# Minibinder variants against an Actinomycetes Zn-ribbon protein

The target is a nucleic-acid-binding Zn-ribbon protein from Actinomycetes.

Target sequence: MGTEKTRPESTVLSDRQKHRVTEQLRHEQTTCAGCGSGDFTVGQALYVGFLFLDEENGNYMVALTCNNPECPAPRTGITLHESAFLDVG

Starting binder sequence: SMSLEEKLELVTARFEAVVASLRQSIKDNPKSKEEVDSIEIFIELVTEIFNKKAAELRAMIAAQ

Co-folded model of the target and the binder:
């Protein structure tokens, strides 16, 4: 099943998909630029391939919120290819 | 192939459309906190990425 690759709308992720994003963050040792924490809440995903003239590349921006209550800039995100967290058929 | 100026115009138009769509989605329907937070994050980050991309294109145009 394909994603909404021609639309700029965000997509609600399932718990399984959010877990896969969290696993990717851990694998890449991703830390918050504002505070250095590695603990995030995963939000929605936005297809961004078309924005940069790469309409077929499968890249998504995934919204992340840093869980450190002292973080001065907790709102952030990561660009992931759909294969990292979506069920690609 | 597309000129650098044509690429800048197209990326700008796509950026404006994405932001407009995200802002409109907040206005159209009640959203959960997760959805509102995500949309606000997307607007901020897409703007940052667009600004970087547009600056790169403008620099390349100036170097022609």
């Amino acid at each position: 099943m394909g994603t909404e690759k021609t639309r700029p709308e965000s997509t609600v992720l399932s718990d399984r998909q959010k877990h896969r994003v969290t696993e990717q963050l851990r694998h890449e040792q991703t830390t918050c630029a504002g505070c250095g924490s590695g603990d995030f809440t995963v939000g929605q995903a936005l297809y961004v391939g078309f924005l940069f003239l790469d309409e077929e590349n499968g890249n998504y921006m995934v919204a992340l919120t840093c869980n450190n209550p002292e973080c001065p800039a907790p709102r952030t995100g990561i660009t992931l290819h759909e294969s990292a967290f979506l069920d690609v058929g | 192939s597309m000129s650098l100026e044509e690429k800048l115009e197209l990326v700008t138009a796509r950026f404006e459309a994405v932001v407009a769509s995200l802002r409109q989605s907040i206005k159209d329907n009640p959203k959960s906190k997760e959805e509102v937070d995500s949309i606000e994050i997307f607007i901020e980050l897409v703007t940052e990425i667009f600004n970087k991309k547009a600056a790169e294109l403008r620099a390349m145009i100036a170097a022609q």

Every structure and every change in binding described here is a computed prediction, not a measurement.

## 1. E40→W and I41→H

On the binder's second helix, E40 forms a salt bridge with target R75, and I41 rests against target A63 and R75. With both mutations, predicted affinity decreases, and the starting design remains the running best.

W40 finds no lasting partner. H41 keeps the isoleucine's contacts and hydrogen-bonds to the backbone of target T76, but binder S38 loses its hold on target Q44. A polar ring may suit position 41 poorly, although this pair cannot separate the two effects.

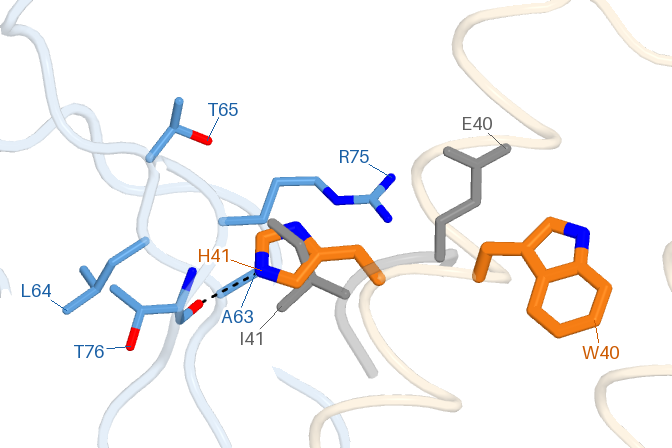
I41→H and E40→W near target A63, R75 and T76, with old side chains in gray, new ones in orange and target residues in blue. Dashes in these pictures mark polar contacts in a single prediction; a bond that most other predictions lack is treated as absent in the text.

## 2. I41→Y and V46→I

Binder I41 lies against target A63 and R75, while binder V46 touches target M61. The variant scores far below the running best, and neither mutation is kept.

No reliable bound arrangement emerges, so there are no new contacts to interpret. Tyrosine may be too bulky at 41, or isoleucine awkward at 46, but neither can be singled out.

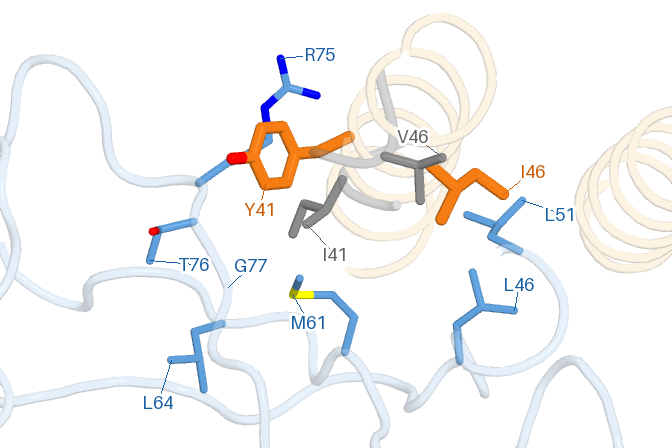
I41→Y and V46→I, shown with target L46, M61, R75 and T76.

## 3. V11→Y and L22→I

On the binder's first helix, V11 touches target L53 and L22 touches target L46. This pair is inferior to the running best by the score and is dropped.

Y11 reaches target L51 as well as L53, whereas I22 only grazes target L46. Moving the side-chain branch toward the backbone may cost useful packing at 22, though the larger ring at 11 could also be responsible.

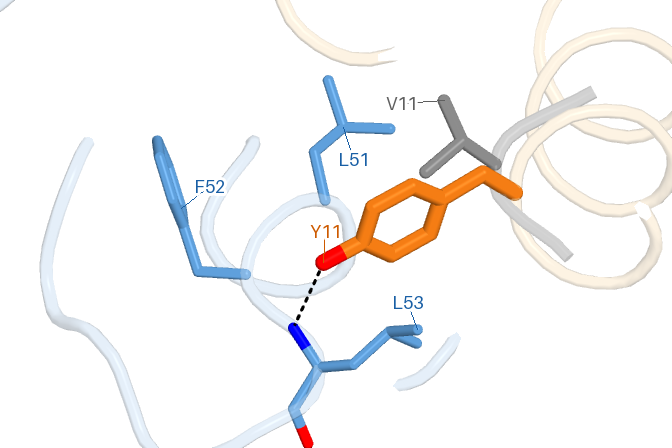
V11→Y beside target L51, F52 and L53.

## 4. I41→N

This mutation changes only binder I41, the nonpolar neighbor of target A63 and R75. Predicted affinity decreases relative to the running best, so isoleucine stays.

N41 still touches target R75 and hydrogen-bonds to target T65 and the L64 backbone, but it leaves A63. Binder S38 again disengages from target Q44, and binder F42 loses target M61. Polar groups must shed water to enter an interface, and the new bonds probably fail to repay that cost and the lost packing. The histidine variant fits the same reading.

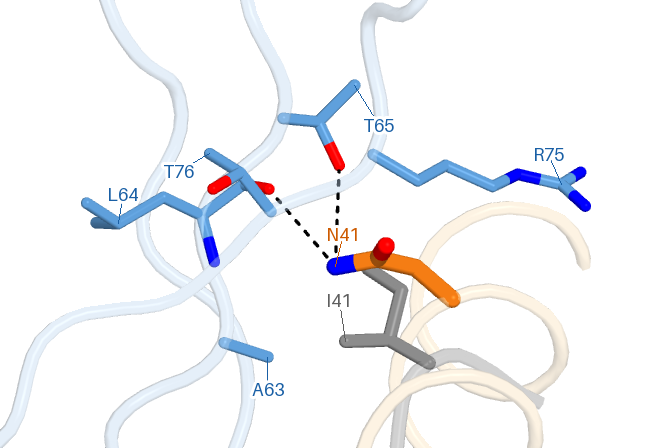
I41→N among target A63, L64, T65 and R75.

## 5. E40→Y

Binder E40, which pairs with the positive charge of target R75, becomes aromatic. The variant scores about level with the running best and is not carried forward.

Y40 makes no persistent target contact, while binder I49 picks up target M61. The salt bridge appears dispensable, which suggests, without proving, that I41→H is the more costly mutation in variant 1.

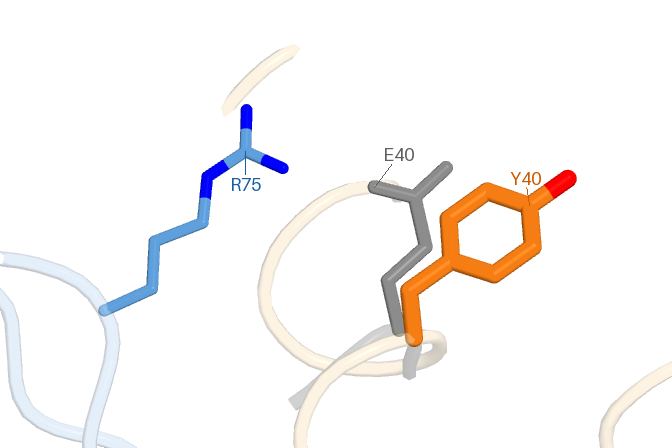
E40→Y next to target R75.

## 6. F42→W

Binder F42 covers a broad patch made of target S10, Q44, A45, L46, M61 and A63. Tryptophan here scores below the running best, and phenylalanine is retained.

W42 keeps most of the patch and adds a hydrogen bond to the backbone of target Q44, but no longer touches M61. The larger ring may fit less comfortably against these strands, despite the added bond.

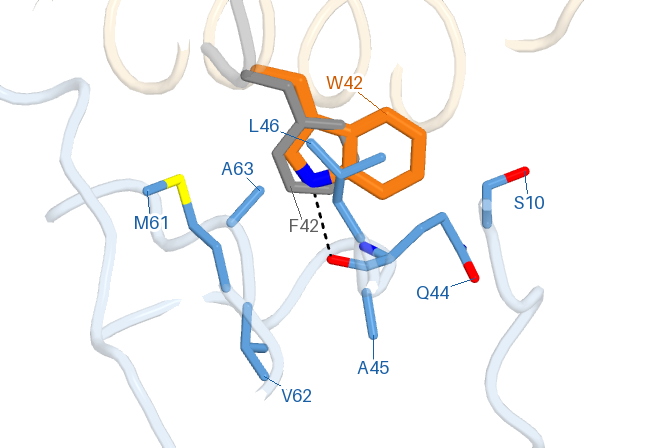
F42→W with target Q44, A45, L46, M61 and A63.

## 7. I49→V

Binder I49 leans on target F52, and valine shortens it by one carbon. Predicted affinity is essentially unchanged, leaving the running best in place.

V49 still meets target F52, and binder E35 gains contact with target V12. The extra carbon of isoleucine seems to contribute little.

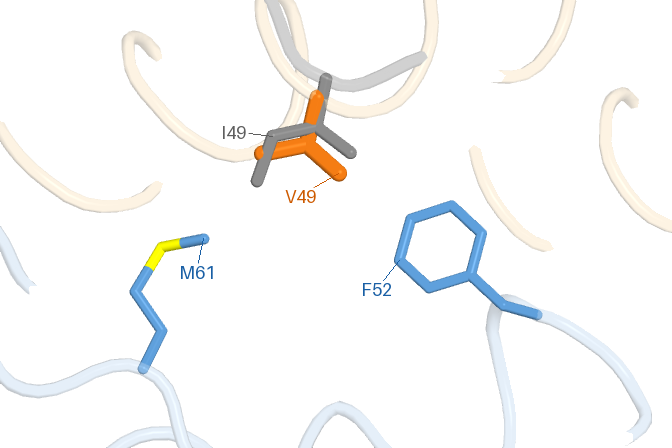
I49→V near target F52 and M61.

## 8. F42→M

A flexible chain replaces the ring of binder F42, which spans target S10, Q44 through L46, M61 and A63. By the score, the variant is comparable to the running best, which keeps F42.

M42 contacts only target Q44, A45 and L46, while binder I49 reaches target M61. Nonpolar coverage of that short stretch may be enough. Because methionine also gives up M61, the tryptophan result more likely reflects bulk or shape than that missing contact.

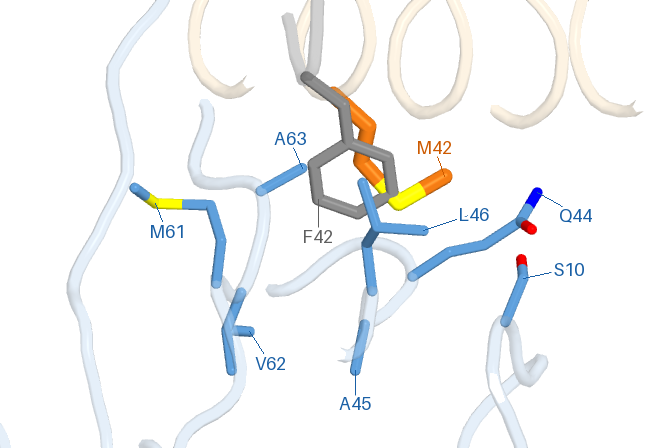
F42→M with target Q44, A45, L46, M61 and A63.

## 9. V46→L

Binder V46, whose only target partner is M61, is lengthened to leucine. Predicted affinity increases, and this variant becomes the running best.

Binder L46 retains target M61 and extends to target L46 and F52. Binder F50 also settles against target F52. Leucine probably fills a hydrophobic space between the target's strands and loop that valine cannot span. The isoleucine of variant 2 is the same size but branches differently, and its pairing with I41→Y prevents a clean comparison.

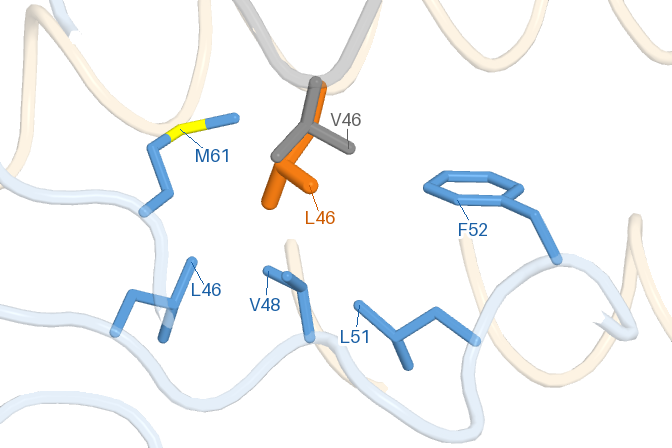
V46→L among target L46, V48, L51, F52 and M61.

## 10. V18→K and F50→I

In the running best, binder V18 touches target L51 and binder F50 touches target F52. Mutating both leaves predicted affinity about where it is, and neither change is adopted.

Binder K18 stays against target L51 and adds a salt bridge to target E9, while I50 has no stable target contact. Binder F15 gains target L51, but binder V11 and R14 lose some packing on the same loop. Gains and losses may cancel, or both mutations may matter little.

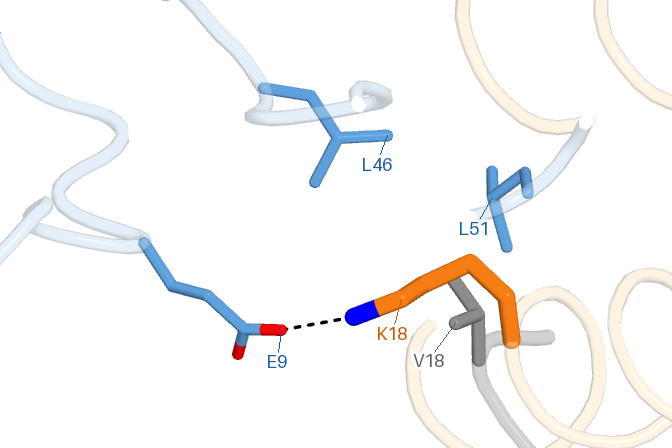
V18→K beside target E9, L46 and L51.

## 11. I49→K

Binder I49, in contact with target F52, becomes a long, positively charged residue. The variant is superior by the score, so the running best now carries V46→L and I49→K.

K49 still lies against target F52. Elsewhere, binder R14 loses its packing with target F50 and its salt bridge to target E55, and binder E56 approaches the like-charged target D54. These contacts do not explain the gain. One possibility is that lysine's charge complements the loop's acidic D54 and E55, which neither isoleucine nor valine can do, although K49 forms no salt bridge.

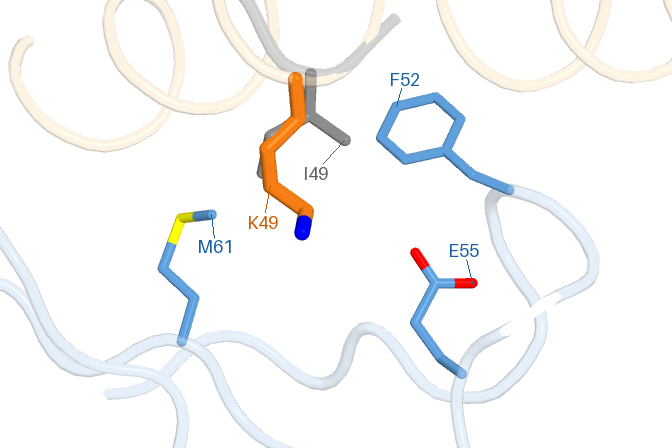
I49→K with target F52, E55 and M61.

## 12. F50→H

Binder F50 sits against target F52 and is exchanged for a smaller, more polar ring. The score shows no clear difference from the running best, and F50 stays.

H50 preserves the contact with target F52. Together with the isoleucine in variant 10, this suggests that the position makes few demands on its side chain.

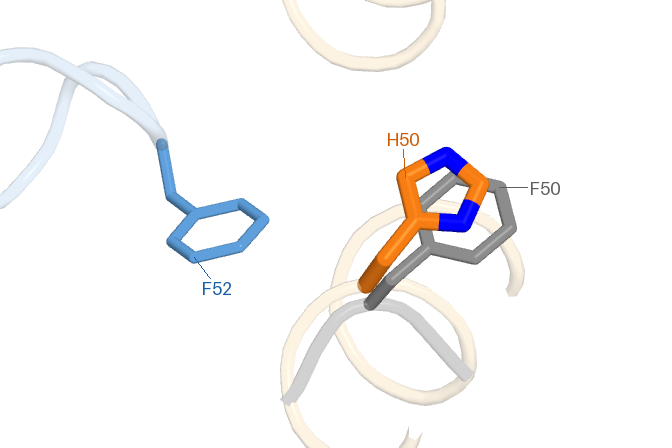
F50→H next to target F52.

## 13. K7→R

Near the start of the binder's first helix, K7 touches target L53. Arginine scores roughly even with the running best and is not taken up.

R7 meets the same leucine, and binder E56 is no longer close to target D54. Both side chains offer a long stem with a positive tip, which probably makes them interchangeable here.

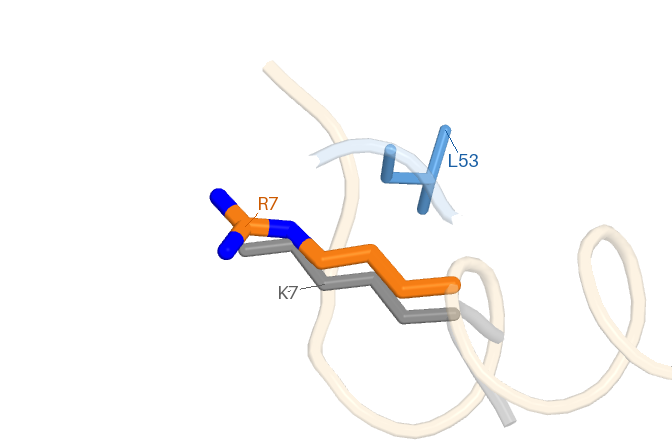
K7→R beside target L53.

## 14. E40→D

This mutation shortens binder E40, a salt-bridge partner of target R75, while preserving its charge. Predicted affinity holds about steady, and the running best is unchanged.

D40 scarcely reaches target R75, and binder F42 gains contact with target S10. As with tyrosine, losing the bridge costs little, perhaps because binder E44 also pairs with that arginine.

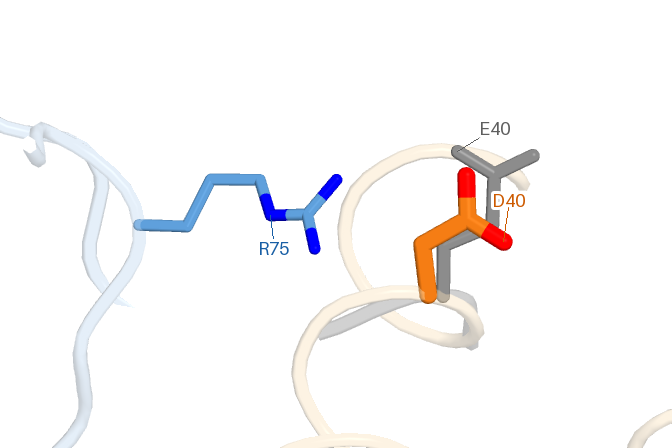
E40→D near target R75.

## 15. S38→H and K53→W

Binder S38 nestles against target Q44 and hydrogen-bonds to its backbone, while binder K53 forms a salt bridge with target D54. Predicted affinity decreases sharply from the running best, and both mutations are discarded.

H38 keeps the backbone bond and also touches target G43. W53 trades the salt bridge for contact with target F52. Binder E34 loses target G43 and its salt bridge to target K18, and binder F15 loses target F52. Histidine may crowd E34 away, and removing a positive charge near the acidic loop may add to the cost, but their shares are unresolved.

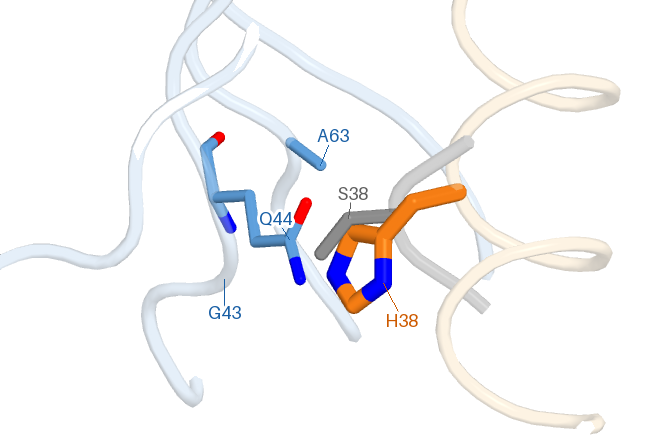
S38→H with target G43, Q44 and A63.

## 16. E35→T and D37→N

Binder E35 lies against target V12 and Q44, and binder D37 only brushes target R75. The variant scores above the running best and replaces it.

T35 hydrogen-bonds to target Q44, and N37 to target T65. Binder E34 shifts its packing from target G43 to Q44, and binder S21 gains target E9. Neutral polar groups plausibly match these uncharged partners better than carboxylates, which are costly to take out of water. The gain belongs to the pair, since neither mutation is tested alone.

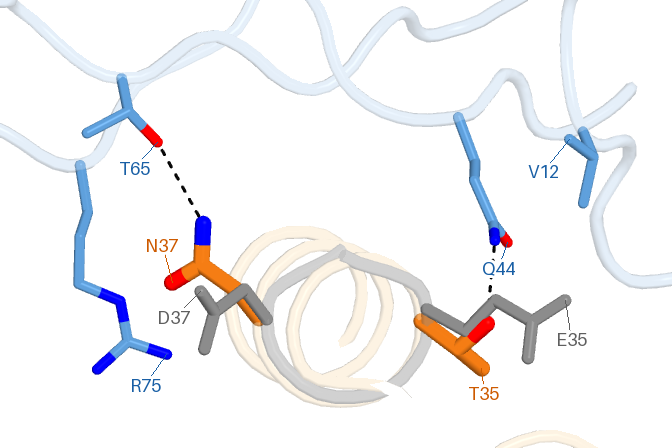
E35→T and D37→N with target V12, Q44, T65 and R75.

## The best design and what the target favors

Variant 16 is the best overall. It carries E35→T, D37→N, V46→L and I49→K, scores far above the starting design, and has a confidently predicted interface.

Final binder sequence: SMSLEEKLELVTARFEAVVASLRQSIKDNPKSKETVNSIEIFIELLTEKFNKKAAELRAMIAAQ

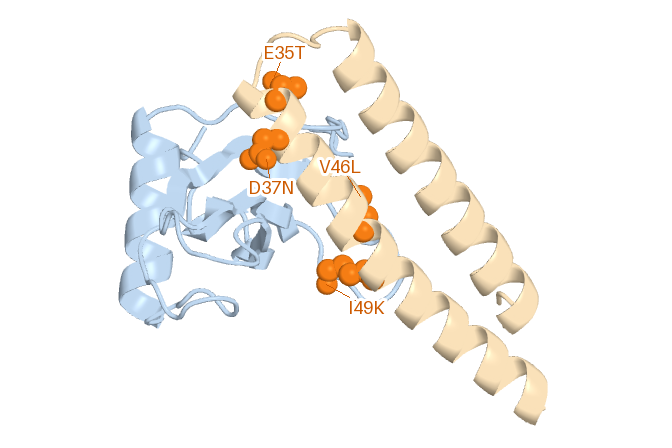
The whole final complex, with the target in pale blue, the binder in pale orange and side chains that differ from the start as orange spheres.

The predictions favor a hydrophobic center on the binder's second helix, where positions 41, 42, 45 and 46 cover target L46, F52, M61 and A63. Among the residues tried, they prefer isoleucine at 41, phenylalanine or methionine at 42, and leucine at 46. The first helix supports this center, with V11, F15 and V18 against the target's L51–L53 loop segment and L22 against target L46.

On one side of the center, the predictions favor compact, neutral hydrogen-bonding residues: binder T35, N37 and S38 facing target Q44 and T65. On the other, they favor lysine at binder 49, against target F52, with binder K53 left paired to target D54. Binder positions 7, 40 and 50 appear more tolerant.

The changes to avoid, by these predictions, are a polar residue at binder 41 and tryptophan at 42, even when they add hydrogen bonds. The largest predicted losses come from I41→Y with V46→I and from S38→H with K53→W, and V11→Y with L22→I is also disfavored, though each of these warnings applies to the pair.